# Designing a minibinder against a DUF596 domain-containing protein: a review of the interface

## The two chains and the site

The target is a DUF596 domain-containing protein from Pseudomonadota, possibly one domain of a longer chain. The binder is a 64-residue minibinder built from three helices.

Target: MGINDAFFRYLLEERLRLESNGLPTYQEGLGMNFIIRCNGNANEVMRLARDVLLKVNYQYDLYTKSKWDDVEAWKKIFPIQFINGFKKVKSRFDISGFFCRKREDDWTFDNWIFLMDPIDRSWFWWGATILDEDHFLFATKVLDDPFLSGTLRWLFIGCGAIEVVEEGDF

Starting binder: EDEERERLRRRLERRMSFLRKQGMSDDEFELLDFLVDIFDDNDDLAILQAVLRFVTSMFNYYFR

Modelled complex:
Amino acid sequence: MGINDAFFRYLLEERLRLESNGLPTYQEGLGMNFIIRCNGNANEVMRLARDVLLKVNYQYDLYTKSKWDDVEAWKKIFPIQFINGFKKVKSRFDISGFFCRKREDDWTFDNWIFLMDPIDRSWFWWGATILDEDHFLFATKVLDDPFLSGTLRWLFIGCGAIEVVEEGDF
Amino acid sequence: EDEERERLRRRLERRMSFLRKQGMSDDEFELLDFLVDIFDDNDDLAILQAVLRFVTSMFNYYFR
């Protein structure tokens, strides 16, 4: 499986924090903060993101590659609002080369699930705090630098956020 | 050690496979294939991690 002990430890901490707004029990590790920009719906985006990620978290207990790759089964588990936040057909990349390409692309739900596989995932929910109707602070712990941050961004964008920005860039 | 190397290899393979599916240019494929060759030719964990970090940075820049 390629999953290490740190992965399982952070997965358990994430679960506890998502289930009950979690008690801080472990402070080690690389932490990062993000500002999640919303359009008057910060509380709903946070609620939906917590629900989605908790469902993903529980599915790691049942992991097999064939179950994880079954996209239609996932669509039955997740809120329809989250599914509808993704593109149905991905945009093609511009083939002109690195310097001519845009840094952003639209994600499909299939891509999101593929990259949430335990082998690829290395960020975990640590906490979140509403700042106002348009913003909340999200705290994460990460196991890699750099890590695949697109799945983090699209958790929130799929839930209706407008933008996900590292706190230092805000 | 052997578990960590296998973990890094699996991550690299999955990221490369994903990027290839997104329609990269031939020059970009050649660069990525060269990096895979470096990865496959080395047992030094620091070199393997550096290759993976480079590919991950490209991934985050290219597919955000």

Every structure and every verdict below is computed, not measured; the binding calls are predictions that rest on a modeled interface.

The site mixes greasy and charged surface. On the target, Phe98, Phe99, Phe114, Leu115, Ile119, Pro146 and Leu148 offer hydrophobic contact, while Asp110, Asp117, Asp120 and Asp144 supply negative charge. Arg101, Arg103 and Arg153 add positive charge near Glu104 and Trp107. The binder's helix 1 lies along the acidic stretch, helix 3 faces the Pro146–Leu148 loop, and the carboxy-terminal tail reaches the arginines and Trp107.

## The end of helix 1 and the carboxy-terminal tail

The first trial combines two replacements in the binder, asparagine in place of Gln22 and proline in place of Arg64. All told, this variant is predicted to bind the target more strongly than the start. Residue 22 only grazes the target's Lys90 and Asn111, before and after. Arg64 pairs with Glu104 but also sits close to the like-charged Arg153; Pro64 gives up both and forms a backbone hydrogen bond to Trp107. Relief from that crowding of positive charge may help, though the pair was not separated. Both replacements enter the reference.

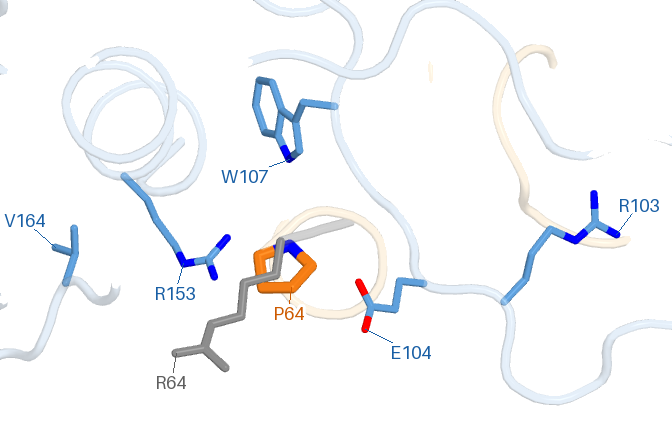
Proline in place of the binder's Arg64, with the old side chain gray, the new one orange, and target residues including Glu104, Trp107 and Arg153 blue. The close-ups each come from a single predicted structure, whose polar contacts are dashed; the text follows the consensus of the predictions, so the two can differ.

The next trial puts tryptophan in place of Phe18, in helix 1, and threonine in place of Tyr62, near the end of helix 3. The variant is likely to bind the target less avidly than the reference, by prediction. Trp18 still meets the target's Asn111, Phe114 and Leu115, as Phe18 does. Tyr62 has no steady contact in the reference, whereas Thr62 touches Phe93. Other binder residues gain contacts with Phe98, Phe99 and Cys100, so the contacts do not explain the loss. The reference is unchanged.

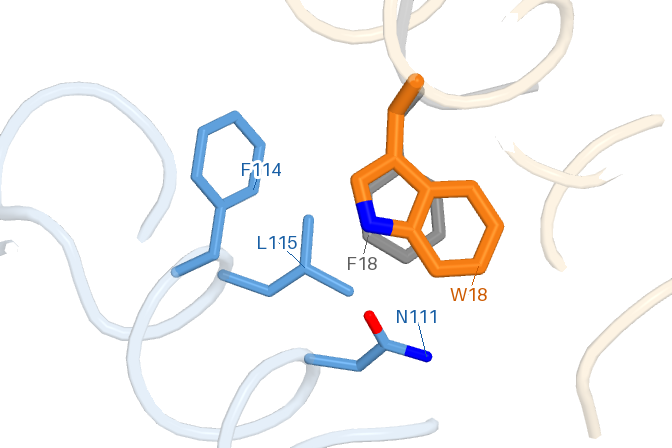
Tryptophan in place of the binder's Phe18, beside the target's Asn111, Phe114 and Leu115.

Next come alanine in place of Arg15 and isoleucine in place of Pro64. Together, these replacements are predicted to reduce affinity for the target by a large margin. Arg15 forms a salt bridge with the target's Asp120 and lies against Leu148; Ala15 reaches neither. Ile64 loses the backbone hydrogen bond to Trp107 and rests on Arg153 instead, and the whole binder shifts. The short, uncharged alanine cannot replace the arginine's salt bridge, which is a likely part of the cost. Neither replacement is kept.

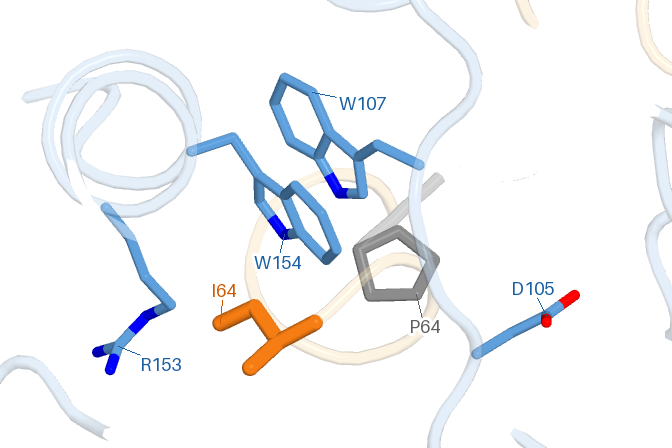
Isoleucine in place of the binder's Pro64, the old binder laid onto the new pose, with the target's Asp105, Trp107, Arg153 and Trp154.

## Helix 1 along the acidic stretch

This trial sets asparagine in place of Phe18 and glutamate in place of Arg53. All told, the variant is predicted to bind the target much more weakly. Phe18 covers the target's Asn111, Phe114 and Leu115; Asn18 keeps only Leu115. In helix 3, Glu53 still touches Pro146, as Arg53 does, but the pose moves and Arg14 loses Phe114. A small polar side chain probably serves this greasy patch poorly. The reference stays as it was.

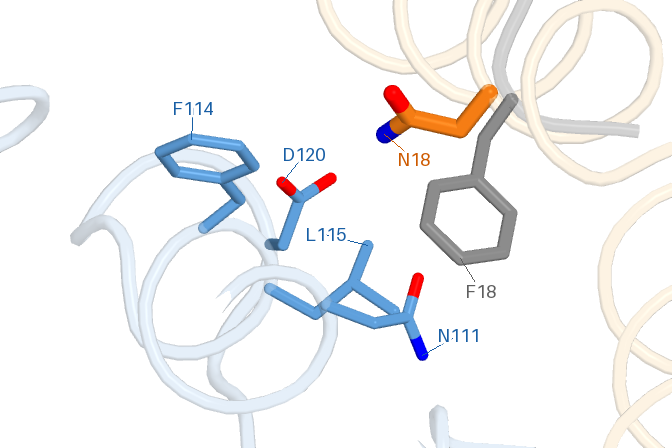
Asparagine in place of the binder's Phe18, near the target's Asn111, Phe114, Leu115 and Asp120.

Tyrosine in place of Arg14 is then tried with leucine in place of Phe59. The variant is likely to bind about as well as the reference, according to the prediction. Arg14 has a salt bridge with the target's Asp120 and a hydrogen bond to the backbone of Phe114. Tyr14 keeps that hydrogen bond, adds one to Asp117, and still lies against Asp120. Leu59, in helix 3, keeps Leu148 but drops Leu115. Tyrosine's mix of ring and hydroxyl may make up for the missing charge. With no clear gain, neither replacement is carried forward.

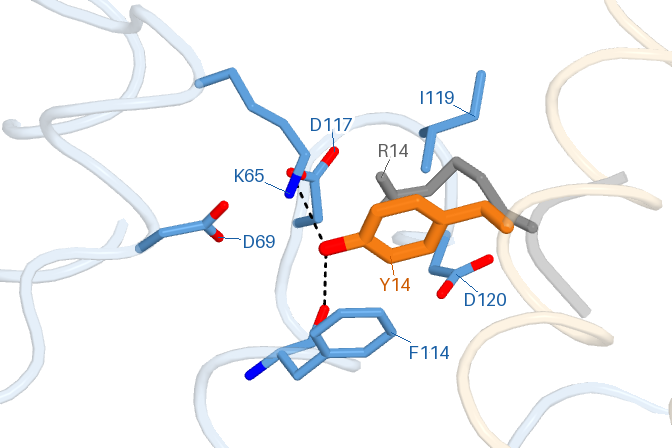
Tyrosine in place of the binder's Arg14, with target residues including Phe114, Asp117, Ile119 and Asp120.

Four replacements follow: leucine for Arg11, leucine for Asn22, phenylalanine for Tyr62 and tryptophan for Phe63. As a set they are predicted to reduce affinity for the target. Leu22 and Phe62 gain contact with the target's Phe98, and Trp63 spreads over Arg103, Trp107, Asn111 and Leu115. Against this, Leu11 loses Arg11's salt bridge with Asp144 and its hydrogen bond to the backbone of Ile119, while Arg14 lets go of Phe114 and Asp117. The uncharged leucine may cost more than the added hydrophobic contact returns. The reference holds.

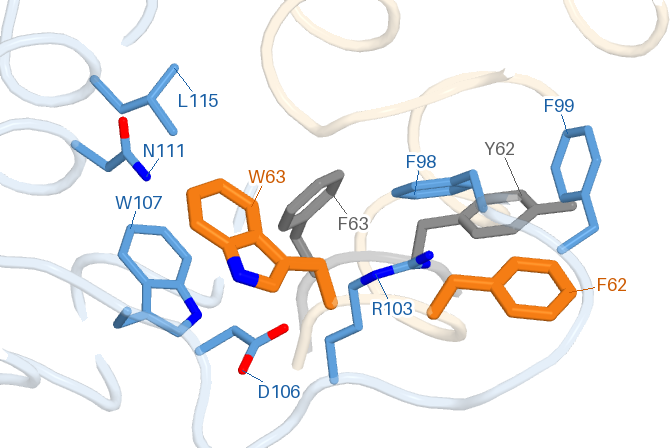
Tryptophan in place of the binder's Phe63 and phenylalanine in place of Tyr62, around target residues including Phe98, Phe99, Arg103 and Trp107.

Helix 1 is next altered at four places: aspartate for Glu4, glutamate for Arg7, aspartate for Arg11 and phenylalanine for Arg15. All told, this variant is predicted to bind the target far more weakly. The model cannot place it reliably, so its new contacts cannot be read. In the reference, Arg7 lies on the target's Ile119, Arg11 pairs with Asp144 and Arg15 pairs with Asp120; Glu4 has no steady contact. Negative charge facing those aspartates would be expected to repel. None of the four is retained.

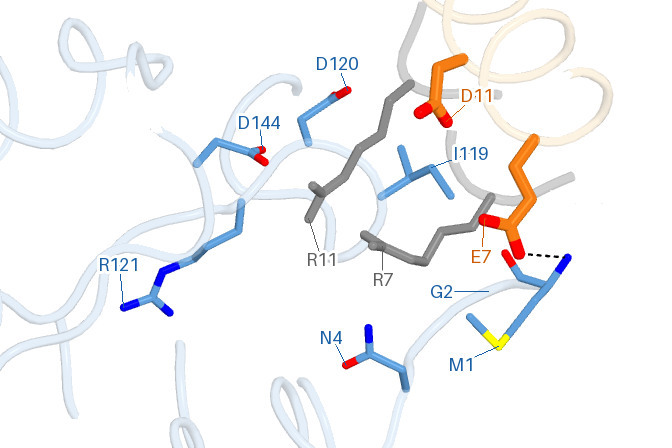
Aspartate in place of the binder's Arg11 and glutamate in place of Arg7, near target residues including Ile119, Asp120 and Asp144.

The following trial has methionine in place of Arg7 and proline in place of Arg15. The variant is likely to bind the target much less avidly than the reference, again by prediction. Met7 keeps the target's Ile119 and adds Gly2. Pro15 keeps Leu148 but lacks the salt bridge with Asp120. Proline also tends to disrupt a helix, a plausible reason for the size of the drop. The earlier reference remains in place.

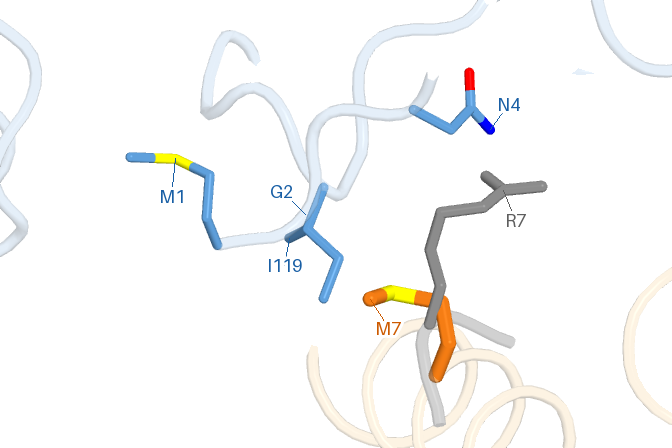
Methionine in place of the binder's Arg7, near the target's Met1, Gly2, Asn4 and Ile119.

## Helices 1 and 3 together

Here isoleucine replaces Arg10, arginine replaces Lys21, alanine replaces Val55 and isoleucine replaces Phe59. The combined substitution is predicted to enhance affinity for the target. Lys21 has no steady contact, whereas Arg21 forms a salt bridge with the target's Asp110 and rests on Phe114, despite the nearby Lys90. Ile10 merely brushes Ile119, residue 55 touches nothing steadily either way, and Ile59 keeps Leu148 while losing Leu115. Elsewhere, Met58 gains Phe99. The new salt bridge may contribute, but no single replacement can be credited. All four join the reference.

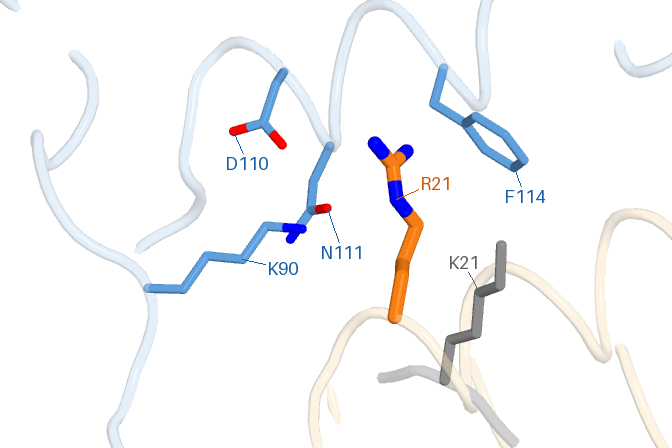
Arginine in place of the binder's Lys21, near the target's Lys90, Asp110, Asn111 and Phe114.

Valine for Arg7, asparagine for Arg53, phenylalanine for Thr56 and arginine for Tyr61 are tried together. All told, this variant is predicted to bind the target far more weakly. Val7 barely meets the target's Ile119, Asn53 loses Pro146, and Phe56 holds the same loop residues as Thr56. Tyr61 lies on Arg103 and makes a backbone hydrogen bond to it; Arg61 has neither and turns up against Phe99. Repulsion between like charges could explain that move. The reference is not altered.

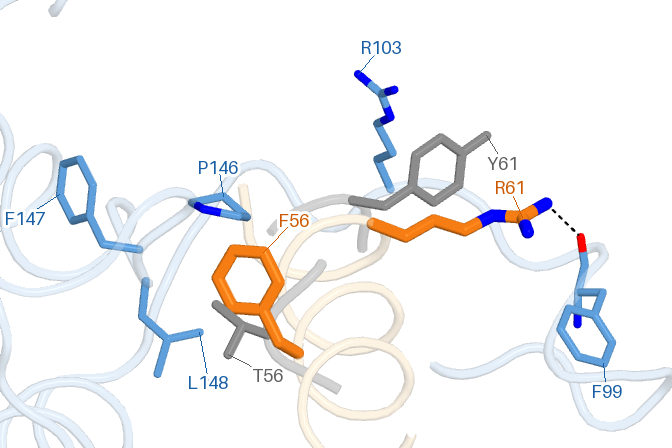
Phenylalanine in place of the binder's Thr56 and arginine in place of Tyr61, with the target's Phe99, Arg103, Pro146, Phe147 and Leu148.

## The loop, helix 2 and the Phe98 patch

Proline in place of Glu28, in helix 2, is paired with lysine in place of Phe63, in the tail. The variant is likely to bind the target much less avidly than the reference, as modeled. Its placement is too uncertain to interpret. The reference shows what is at stake: Glu28 hydrogen-bonds to the backbone of the target's Phe98 and lies against Gly97 and Phe99, while Phe63 contacts Phe98, Glu104 and Trp107. Proline's side chain cannot make Glu28's hydrogen bond, which may be part of the loss. Neither replacement goes forward.

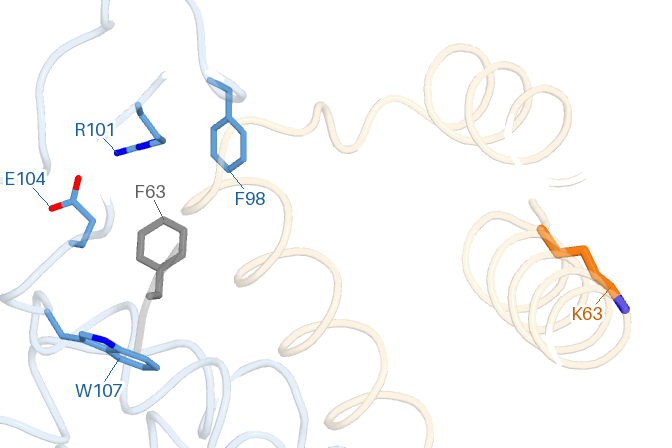
Lysine in place of the binder's Phe63, the variant laid onto the earlier design's pose, with the target's Phe98, Arg101, Glu104 and Trp107.

Isoleucine in place of Ser17 and leucine in place of Gly23 come next. This double substitution is predicted to be neutral with respect to affinity for the target. Ile17 settles on the target's Phe114, which Ser17 only grazes. Leu23 brushes Arg103, where Gly23 brushes Phe93 and Phe98. Phe18 gains Trp107, but Leu19 loses Phe98 and Arg11 loses its hydrogen bond to the backbone of Arg121. These gains and losses may roughly cancel. The reference is kept.

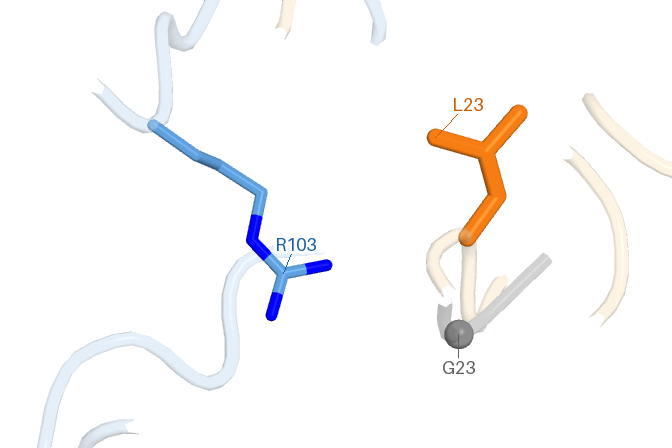
Leucine in place of the binder's Gly23, near the target's Arg103.

## The core of helix 1 and the aromatic tail

Glutamate in place of Phe18 is combined with tryptophan in place of Tyr62. All told, the variant is predicted to bind the target far more weakly. Glu18 hydrogen-bonds to the target's Asn111 and still touches Phe114 and Leu115. Trp62 keeps Phe98 but loses Phe99, Arg101 and Tyr62's hydrogen bond to the backbone of Phe99. A charged group against Phe114 and Leu115 is a likely burden. Both replacements are dropped.

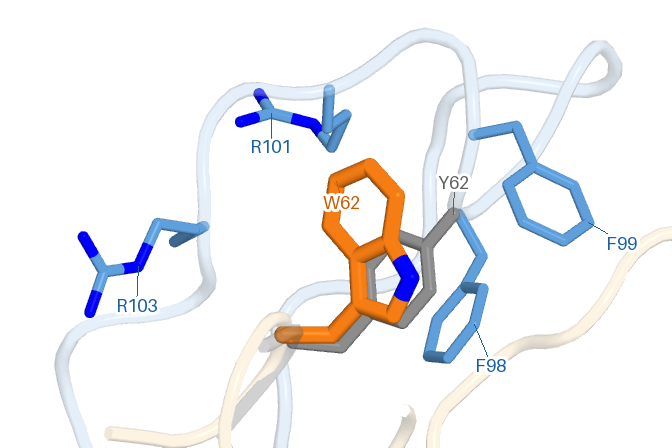
Tryptophan in place of the binder's Tyr62, with the target's Phe98, Phe99, Arg101 and Arg103.

Four replacements come together: isoleucine for Arg7, lysine for Arg21, proline for Tyr61 and arginine for Tyr62. The variant is likely to bind the target less avidly than the reference, by prediction. Lys21 loses the salt bridge with the target's Asp110, Ile7 scarcely meets Ile119, and Pro61 trades Arg103 for Gly150. Arg62 has no steady contact where Tyr62 engages Phe98, Phe99 and Arg101, and the pose shifts. Losing an aromatic ring beside the two phenylalanines may matter. The reference stands.

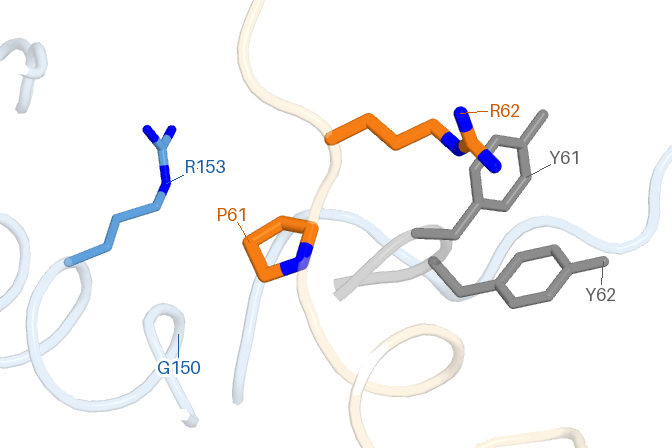
Arginine in place of the binder's Tyr62 and proline in place of Tyr61, the old binder laid onto the new pose, with the target's Gly150 and Arg153.

In the tail, leucine replaces Phe63 and glutamate replaces Pro64. The pair is predicted to reduce affinity for the target greatly. Leu63 keeps the target's Trp107 and adds Gly150 and Trp154, but loses Phe98 and Glu104. Glu64 only grazes Arg153, without Pro64's contact with Arg103 or its backbone hydrogen bonds to Trp107 and Arg153. The pose shifts, and Met24 and Leu19 both leave Phe98. That wider loss of hydrophobic contact may underlie the result. The reference is again unchanged.

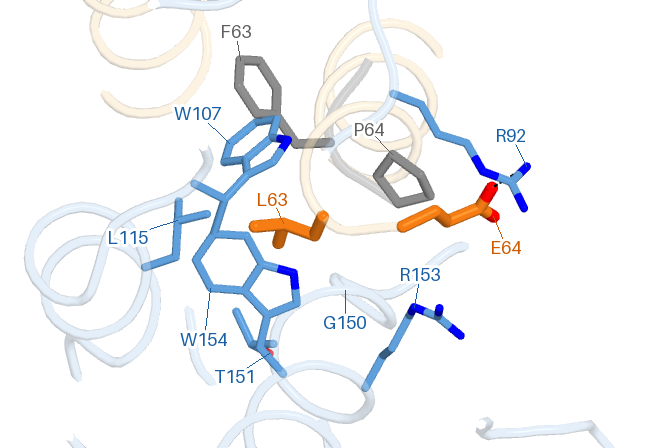
Leucine in place of the binder's Phe63 and glutamate in place of Pro64, with target residues including Trp107, Gly150, Arg153 and Trp154.

Last, leucine replaces Arg21 and tyrosine replaces Glu28. All told, this variant is predicted to bind the target more weakly. Leu21 barely touches Lys90 and has no salt bridge with Asp110. Tyr28 finds no steady contact, so the hydrogen bond to the backbone of Phe98 disappears, and Leu19 and Met24 also leave Phe98. Uncharged leucine cannot pair with Asp110, a probable share of the cost. Neither replacement is adopted.

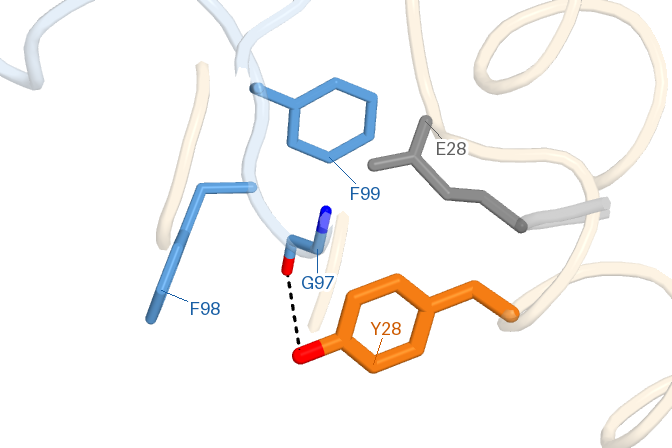
Tyrosine in place of the binder's Glu28, with the target's Gly97, Phe98 and Phe99.

## The final design and what this target wants

The best design overall is the reference that carries Asn22 and Pro64 together with Ile10, Arg21, Ala55 and Ile59. It is predicted to bind more strongly than the start.

Final binder: EDEERERLRIRLERRMSFLRRNGMSDDEFELLDFLVDIFDDNDDLAILQAVLRFATSMINYYFP

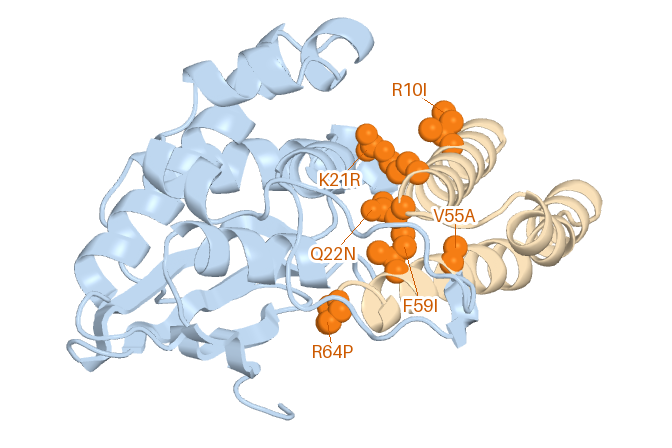
The whole final complex, target pale blue and binder pale orange, with the side chains that differ from the start as orange spheres.

The predictions favor a helix 1 that answers the target's acidic stretch with positive charge. Arg11 faces Asp144, Arg14 faces Asp117 and Asp120, and Arg21 faces Asp110. Variants that lose the arginine at 11 or 21 all fare worse, though always alongside other changes. Position 14 looks more tolerant, since tyrosine is predicted to hold level. Arg7 and Arg15 also look worth keeping: every variant that replaces either one loses ground, again in company.

Between those charges, position 18 favors phenylalanine against Phe114 and Leu115. Asparagine and glutamate there accompany large predicted losses, and even tryptophan comes with a plain one. Position 59 accepts aliphatic side chains against Leu148.

Around Phe98, the predictions favor Glu28 for its hydrogen bond to the target's backbone, and tyrosine at 62. In the tail, Phe63 and Pro64 are the best residues tried beside Trp107, Arg103 and Arg153.

What to avoid is acidic side chains facing the aspartates, proline within helix 1, and loss of the contacts around Phe98. Added hydrophobic contact alone is a poor guide, as several variants gain it and are still predicted to bind more weakly. Because the replacements were always made in groups, single changes at 11, 18, 21 and 62 would be the most informative next tests.